Student: The target is a bacterial DUF4387 domain-containing protein. Its site is a helical patch with both ends of the chain close by, and the binder is a nanobody.

Target: MKKVYLKDIAKVLRSKNSGPFEMTLDIIFKNKEDYEKIKGLGIINEDLISRIYNIDREKIITFVYFDAANAIKITIPRLRPQGTVGETDMHAAQQHIPLMFVEVPWE

Starting binder: QVQLQESGGGLVQPGSSLRLSCAASGFPFSYYSMHWVRQAPGKGPEWVSSINHNSSIINYATSVKGRFSISRDNPSKTLYLQMNSLRPEDSAVYYCAAGPGYVGPGALGRFLYRGQGTQVTVSS

Modelled complex:
């Protein structure tokens, strides 16, 4: 199998604020087949999130493979709390970028 | 529908060999790690062996290392367990399981799909 970027196989790959102290990462696949492939590979997991966002695994609030929506939903603490110096809504909306370039084996 | 169907179990004497097969369907088999788990009567499940999607990473429980060999054939969607030098303590129902990526003893709690099992009995 060749390796591709997650951004090139996901239908939706985004981040947003989900509260004053939390942000959500959504990865939605175009169909069940692609979702099942990613689920089976297991490359998108809590260890990956911990590593690329530099947070302890126990700080991950939610990590869910949501079968009904062909989606992975991840909730983590905001990297900068809302309203602090240096935090912006634009910055939170771009927090998905490290996920975009995760390489996965794909055919 | 996802199906994992084990076969090849039976009643054998100590020192014998058996080859277990697991036919898979209903999911993209070549993207999953595959596992053998066994369960003896009155005991909890015991992880036996794991193999990643392309067979580049293979692990065994200490109790079977050197005697058992896991393999897979992705075109035919089949998982195998070659069991040599069988002992009475190897007697159990053997289950084929599919899970995300991980190929070690921690996989036991992470299976996404599991078969119905095949009985292996080694008479002492």
């Amino acid at each position: 199998m060749k390796k591709v970027y997650l951004k090139d196989i996901a239908k939706v790959l985004r981040s947003k604020n989900s509260g004053p102290f939390e942000m959500t990462l959504d990865i939605i696949f175009k169909n069940k087949e692609d979702y099942e492939k990613i689920k089976g590979l297991g490359i998108i997991n809590e260890d990956l999130i911990s590593r690329i966002y530099n947070i302890d695994r126990e700080k991950i609030i939610t990590f869910v493979y949501f079968d009904a929506a062909n989606a992975i939903k991840i909730t983590i603490p905001r990297l900068r709390p809302q309203g602090t110096v240096g935090e912006t809504d634009m910055h939170a909306a771009q927090q998905h970028i490290p996920l975009m370039f995760v390489e996965v084996p794909w055919e | 529908q996802v199906q994992l169907q084990e076969s090849g179990g039976g009643l054998v004497q100590p020192g014998s060999s058996l080859r277990l097969s697991c036919a898979a369907s209903g999911f993209p088999f070549s993207y999953y790690s595959m596992h053998w788990v066994r369960q003896a009567p009155g005991k909890g499940p015991e992880w036996v062996s794991s193999i990643n999607h392309n067979s580049s990473i293979i692990n065994y429980a200490t109790s079977v290392k050197g005697r058992f060999s896991i393999s897979r054939d992705n075109p035919s969607k089949t998982l195998y367990l070659q069991m040599n030098s069988l002992r009475p303590e190897d007697s159990a129902v053997y289950y084929c399981a599919a899970g995300p990526g991980y190929v070690g003893p921690g996989a036991l709690g992470r299976f996404l799909y599991r078969g119905q099992g095949t009985q292996v009995t080694v008479s002492s």

How do they meet?

Tutor: Numbering runs sequentially along each chain, not by an antibody scheme. The binder's CDR1 and CDR3 loops meet the target around E36, K37, K39, G40 and L41, and CDR1 also reaches the target's M1, W106 and E107. All structures and shifts in binding here are computed, not measured.

Student: The binder's P100, in CDR3, grazes the target's K39, G40, L41 and G42. Give me a call on P100E: keep, cut, or indifferent?

Tutor: Cut; predicted binding worsens greatly. No reliable pose emerges, so I can only suggest that glutamate is too long or too polar for this spot.

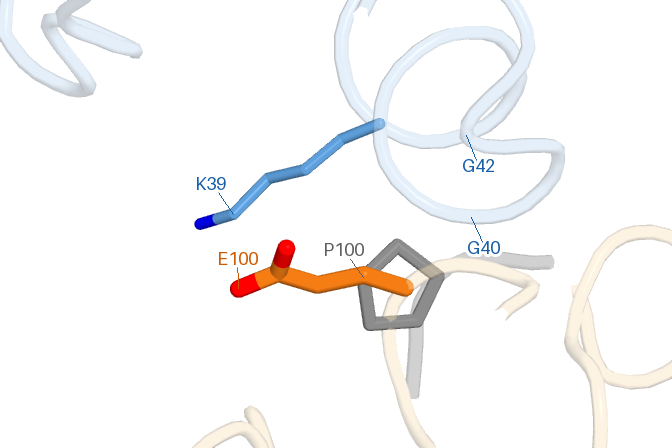
P100E laid onto the earlier pose near target K39, G40 and G42, with the old side chain gray, the new one orange and target residues blue. Here and below, any dashes link polar atoms that lie close in one sampled model; the text counts only contacts that most of the models share.

Student: Y31L/P100L also alters CDR1, where Y31 rests against target M1, K37, L41 and W106 and hydrogen-bonds to the backbones of L41 and E107. Is it true that this pair would leave binding unaffected?

Tutor: No, predicted binding drops steeply, and the binder's placement is uncertain. Leucine lacks tyrosine's ring and hydroxyl, but either change could be responsible.

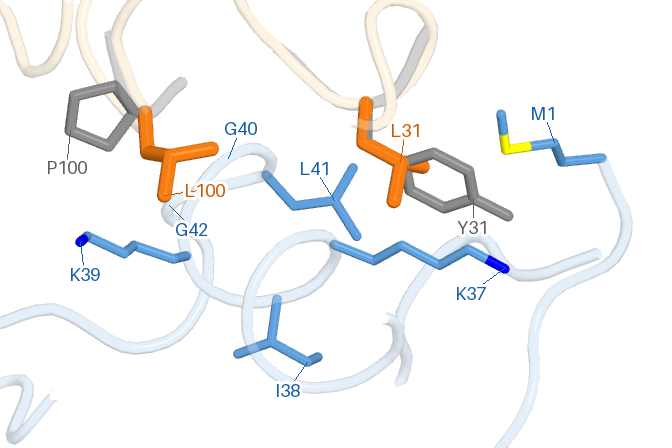
Y31L/P100L overlaid on the earlier pose, beside target M1 and K37 through G42.

Student: P100Y puts an aromatic ring in place of that lightly touching proline. Does binding get worse or better?

Tutor: Much worse, the prediction says. There is no dependable pose to inspect, though a ring may need more room than the target backbone leaves.

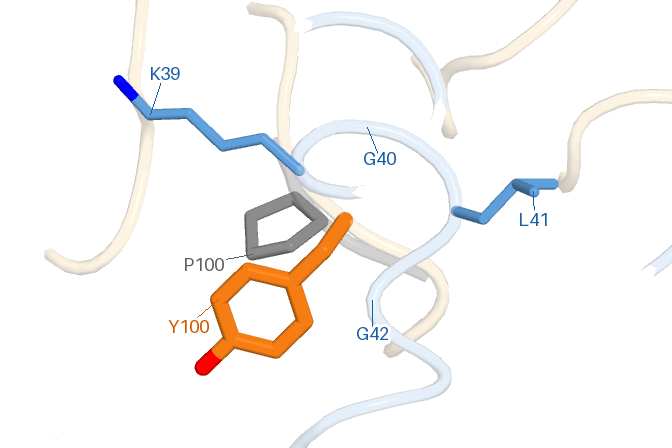
P100Y overlaid on the earlier pose, beside target K39 through G42.

Student: In CDR3, Y102 has no lasting target contact, while L112 leans on target K39. What's your call on Y102E/L112E: keep, cut, or indifferent?

Tutor: Keep; predicted binding improves, making this the best design so far. E112 forms a salt bridge with K39, although it lies near the target's like-charged D67. Binder H53, in CDR2, gains contact with target L41, while binder Y32 loses its hydrogen bond to the backbone of target E36. Charge pairing plausibly helps, but this mutant doesn't separate the two changes.

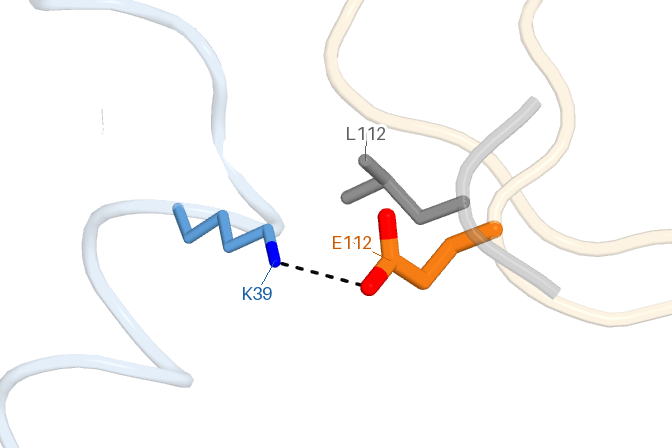
L112E with target K39.

Student: From that design, take P28E/P100Q. CDR1's P28 sits against target E36 and K37, and P100 skims K39, G40 and G42. Would binding be unaffected?

Tutor: No, it is expected to fall sharply, with no trustworthy pose. Both changes trade a compact, rigid proline for a longer polar residue, and either might upset the fit.

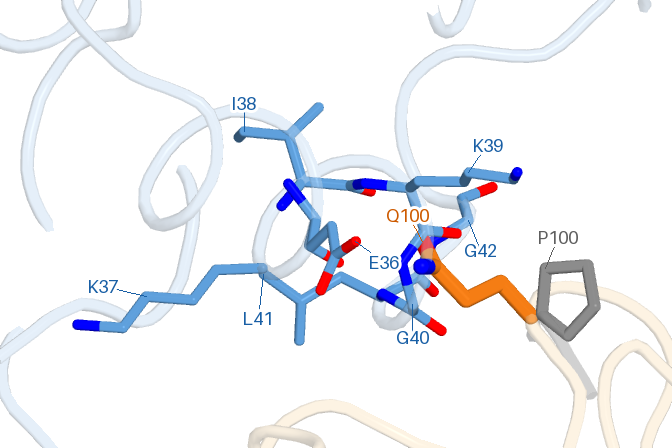
P100Q overlaid on the earlier pose, beside target E36 through G42.

Student: Y31W enlarges the binder ring lying against target M1, K37, L41 and W106. Is binding worse or better?

Tutor: Far worse, by prediction. The binder finds no convincing placement. Tryptophan is still aromatic, but its shape and missing hydroxyl may suit this surface less well.

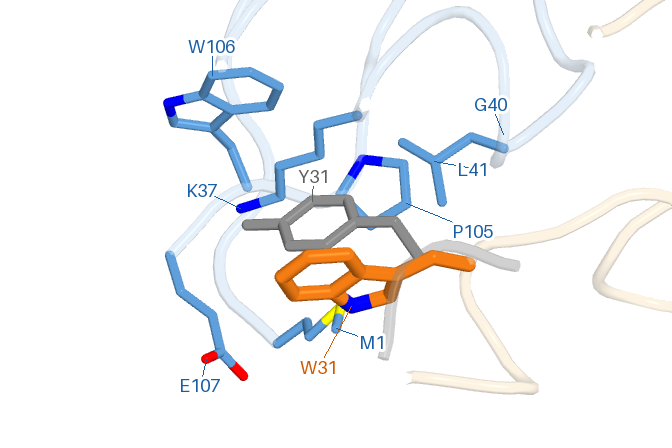
Y31W among target M1, K37, L41, W106 and E107.

Student: Now P28E alone, replacing the proline against target E36 and K37. Keep, cut, or indifferent?

Tutor: Cut; modelled binding is much weaker, even with P100 intact. The pose is unresolved, but glutamate could both lose proline's packing and repel E36.

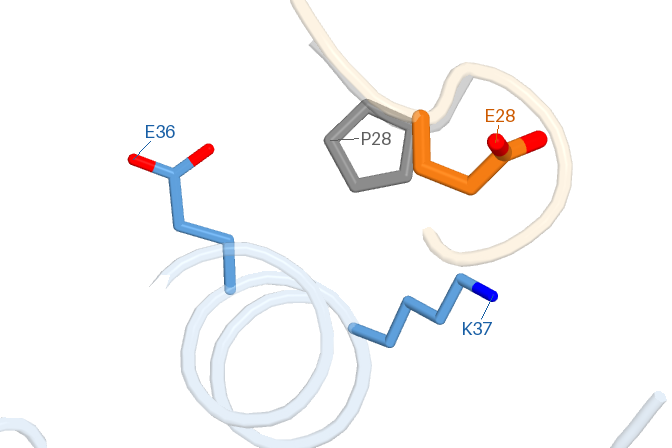
P28E overlaid on the earlier pose, beside target E36 and K37.

Student: CDR1's S30 just brushes target M1, and CDR2's N54 makes no consistent contact. Is it true that S30G/N54D would leave binding unaffected?

Tutor: No, predicted binding rises, and both changes join the best design so far. G30 still only brushes M1 and D54 has no regular partner, so the contacts don't explain the gain.

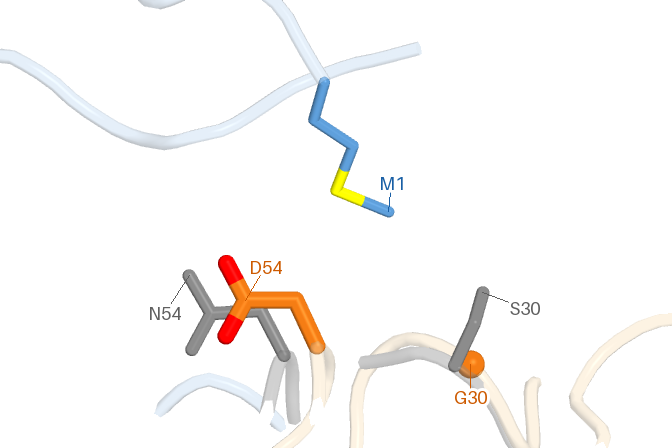
S30G/N54D with target M1.

Student: CDR3's G101 makes a backbone-to-backbone hydrogen bond with target G40. Can you tell me whether binding gets worse or better with G101L?

Tutor: Worse, going by the prediction. L101 loses steady contact with the target, although binder Y32 and Y113 gain hydrogen bonds to target E36. Having no side chain probably lets glycine bring the two backbones close.

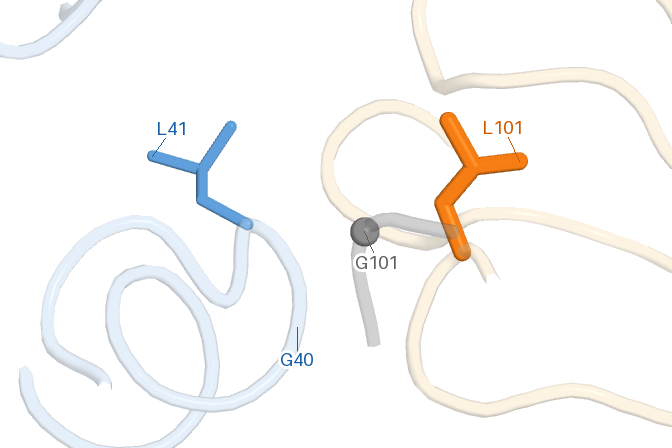
G101L with target G40 and L41.

Student: P28Y/Y31I replaces both the proline against target E36 and K37 and the tyrosine reaching M1, L41 and W106. Keep, cut, or indifferent?

Tutor: Cut; computed binding falls a long way, without a credible pose. Added bulk at 28 or the lost ring at 31 could each contribute.

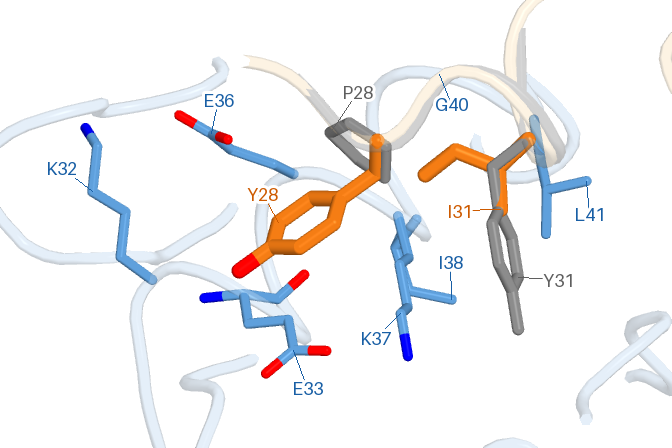
P28Y/Y31I overlaid on the earlier pose, near target E33, E36, K37 and L41.

Student: CDR1's F27 grazes target E36, and binder E112 pairs with target K39. Would F27N/E112D leave binding as it is?

Tutor: No, a large drop is predicted, and the pose is uncertain. The shorter aspartate may reach K39 poorly, or F27 may support the shape of CDR1. This mutant can't distinguish those ideas.

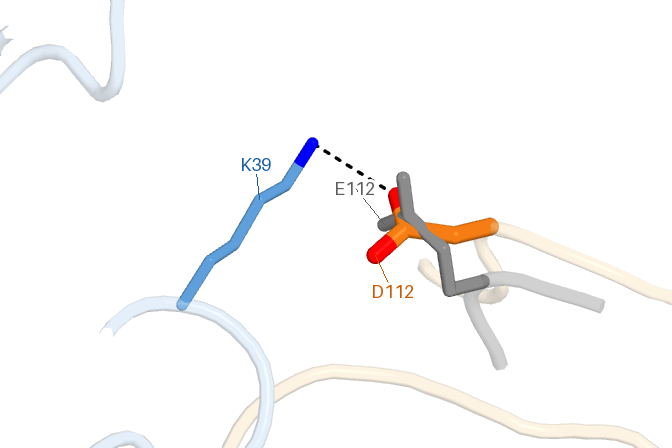
E112D with target K39.

Student: In CDR3, G99 lightly touches target G40, and G101 bonds to its backbone. Is binding worse or better with G99A/G101N?

Tutor: It is expected to be much worse. A99 has no stable contact, and N101 lies against target G42 without the G40 bond, while binder Y32 gains a hydrogen bond to target E36. The lost backbone bond echoes G101L, though G99A may share the blame.

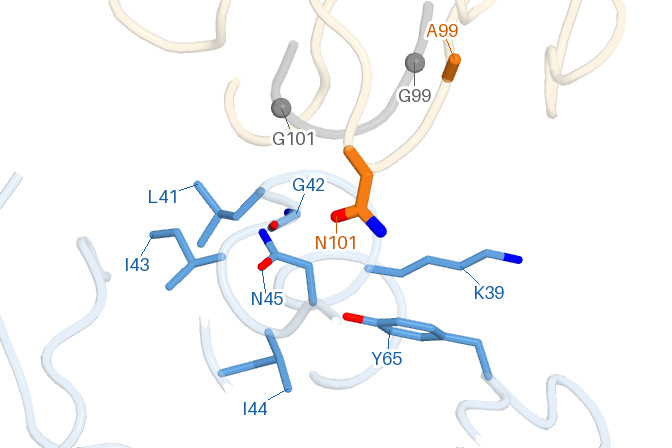
G99A/G101N near target K39, L41, G42 and Y65.

Student: CDR1's Y32 rests on target G40. Give me a call on Y32W: keep, cut, or indifferent?

Tutor: Keep; predicted binding improves greatly, and this becomes the best design so far. W32 covers target K39 as well as G40 and hydrogen-bonds to the backbone of E36. Glycine leaves the helix surface open, which probably suits a broad, flat indole with an NH to donate.

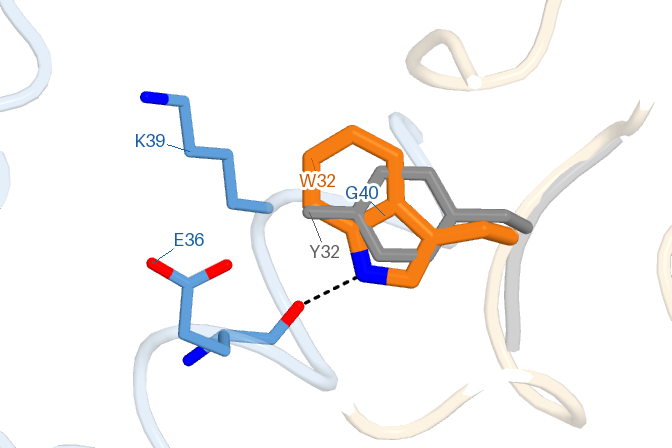
Y32W with target E36, K39 and G40.

Student: With W32 in place, Y31D replaces the ring against target M1, K37, L41 and W106. Is it true that binding would be unaffected?

Tutor: No, it drops heavily in the prediction, leaving no clear pose. Despite the nearby K37, a short, charged side chain seems a poor substitute for a ring on this largely nonpolar patch.

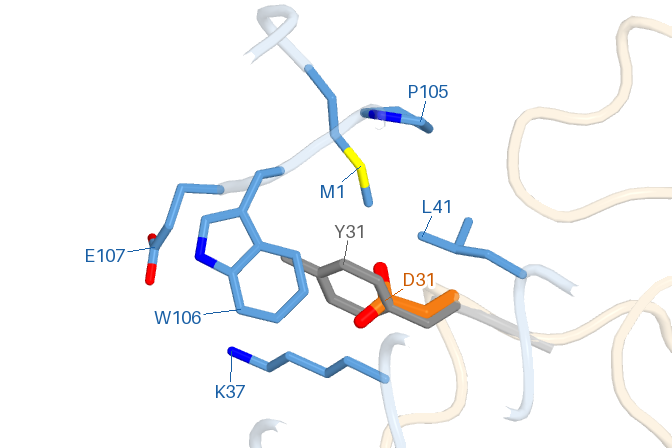
Y31D overlaid on the earlier pose, among target M1, K37, L41 and W106.

Student: Binder G30 skims target M1, and P100 skims K39, G40 and G42. Does G30V/P100Q make binding worse or better?

Tutor: Far worse, as modelled. Yet V30 packs against M1, Q100 packs against K39 and bonds to its backbone, and binder E112 adds contact with K39. Binder H53 does lose a contact with M1. Those contacts hardly explain so large a drop; perhaps the bigger residues strain the loops.

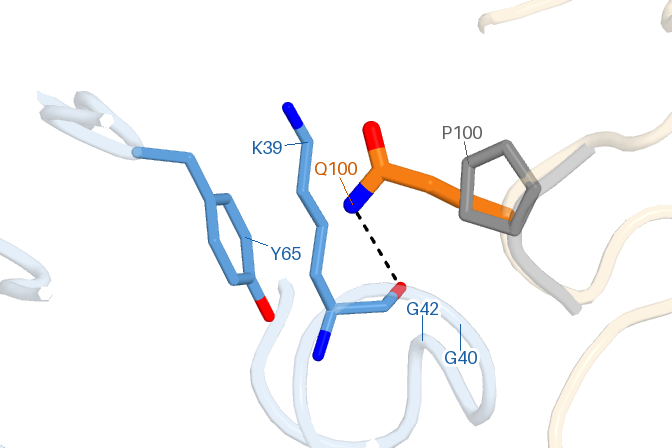
P100Q with target K39, G40, G42 and Y65.

Student: Consider Y31W again, now beside W32. Y31 still has its packing and its bonds to the backbones of target L41 and E107. Keep, cut, or indifferent?

Tutor: Cut; predicted binding worsens. W31 retains the packing and the L41 bond and adds contact with target P105 and E107, but the hydrogen bond to E107 disappears. That suggests tyrosine's hydroxyl is worth more here than extra surface.

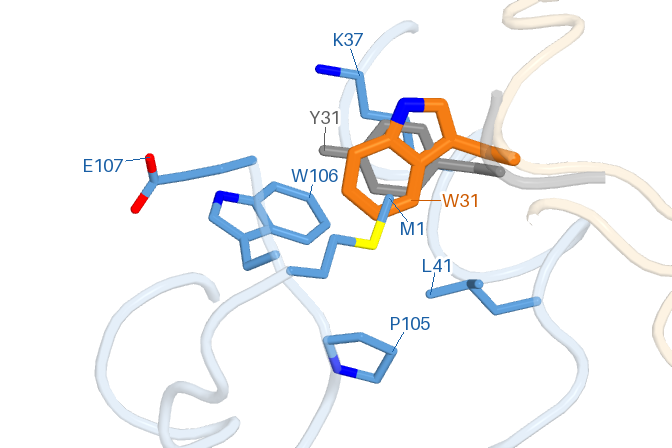
Y31W among target M1, K37, L41, P105, W106 and E107.

Student: G30S/E102Y restores two starting residues. Binder G30 only grazes target M1, and E102 has no steady partner. Would binding be unaffected?

Tutor: No, it is predicted to drop. S30 and Y102 engage the target just as little, though binder H53 loses contact with M1. At least one of these positions apparently matters indirectly, perhaps through loop shape or charge.

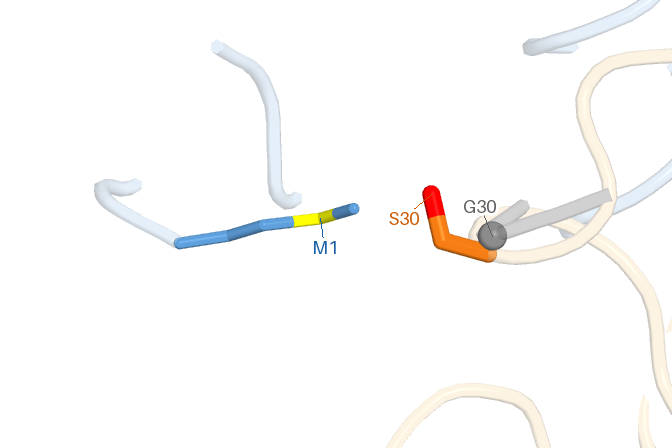
G30S with target M1.

Student: P100A replaces the proline brushing target K39, G40 and G42. Can you tell me whether binding gets worse or better?

Tutor: Most likely neither; predicted binding is about the same, so P100 stays. A100 makes the same light contacts, while binder H53 loses touch with target M1. Set beside glutamate and tyrosine, alanine suggests that small size matters more here than proline's ring.

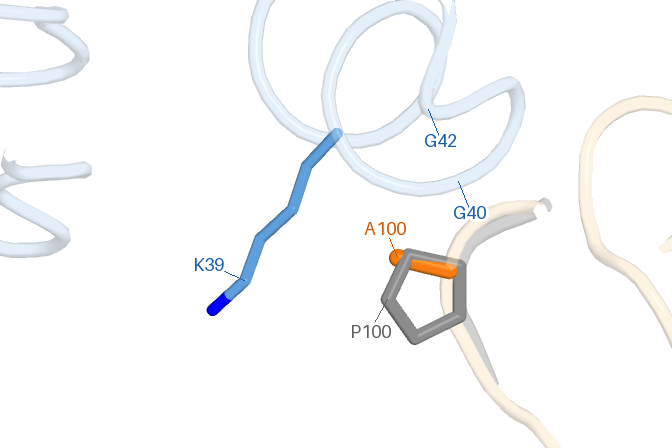
P100A with target K39, G40 and G42.

Student: Which design comes out best overall?

Tutor: The one carrying S30G/Y32W/N54D/Y102E/L112E. It is predicted to bind far better than the start, with a confidently modelled interface.

Its sequence: QVQLQESGGGLVQPGSSLRLSCAASGFPFGYWSMHWVRQAPGKGPEWVSSINHDSSIINYATSVKGRFSISRDNPSKTLYLQMNSLRPEDSAVYYCAAGPGEVGPGALGRFEYRGQGTQVTVSS

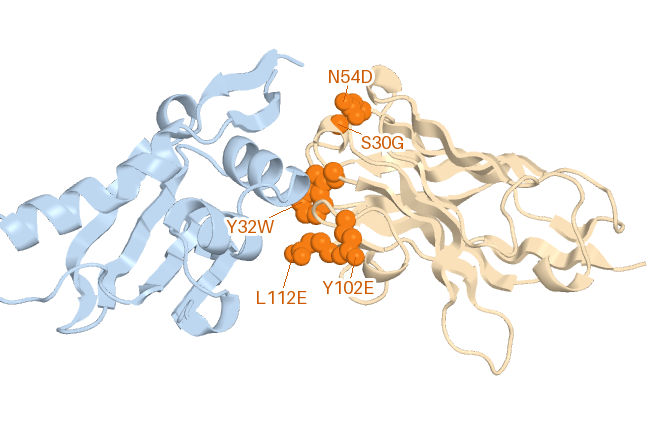
The whole final complex, with the target pale blue, the binder pale orange and side chains that differ from the start as orange spheres.

Student: So what does this target want from a binder?

Tutor: The predictions favor two particular aromatics in CDR1. Tyrosine at 31 lies against target M1, K37, L41 and W106 and bonds to the backbones of L41 and E107. Tryptophan at 32 covers target K39 and G40 and bonds to the backbone of E36. Around them, binder P28 fits against target E36 and K37, and binder H53 against M1 and L41.

In CDR3, they favor proline or alanine at 100, glycine at 101 for the backbone bond to target G40, and glutamate at 112 facing target K39, with Y113 bonding to target E36. Binder E112 arrives together with E102, as G30 does with D54, so their individual shares remain uncertain.

They argue against glutamate at 28, long or bulky residues at 100 and 101, and replacing Y31, even with a larger ring that touches more of the target.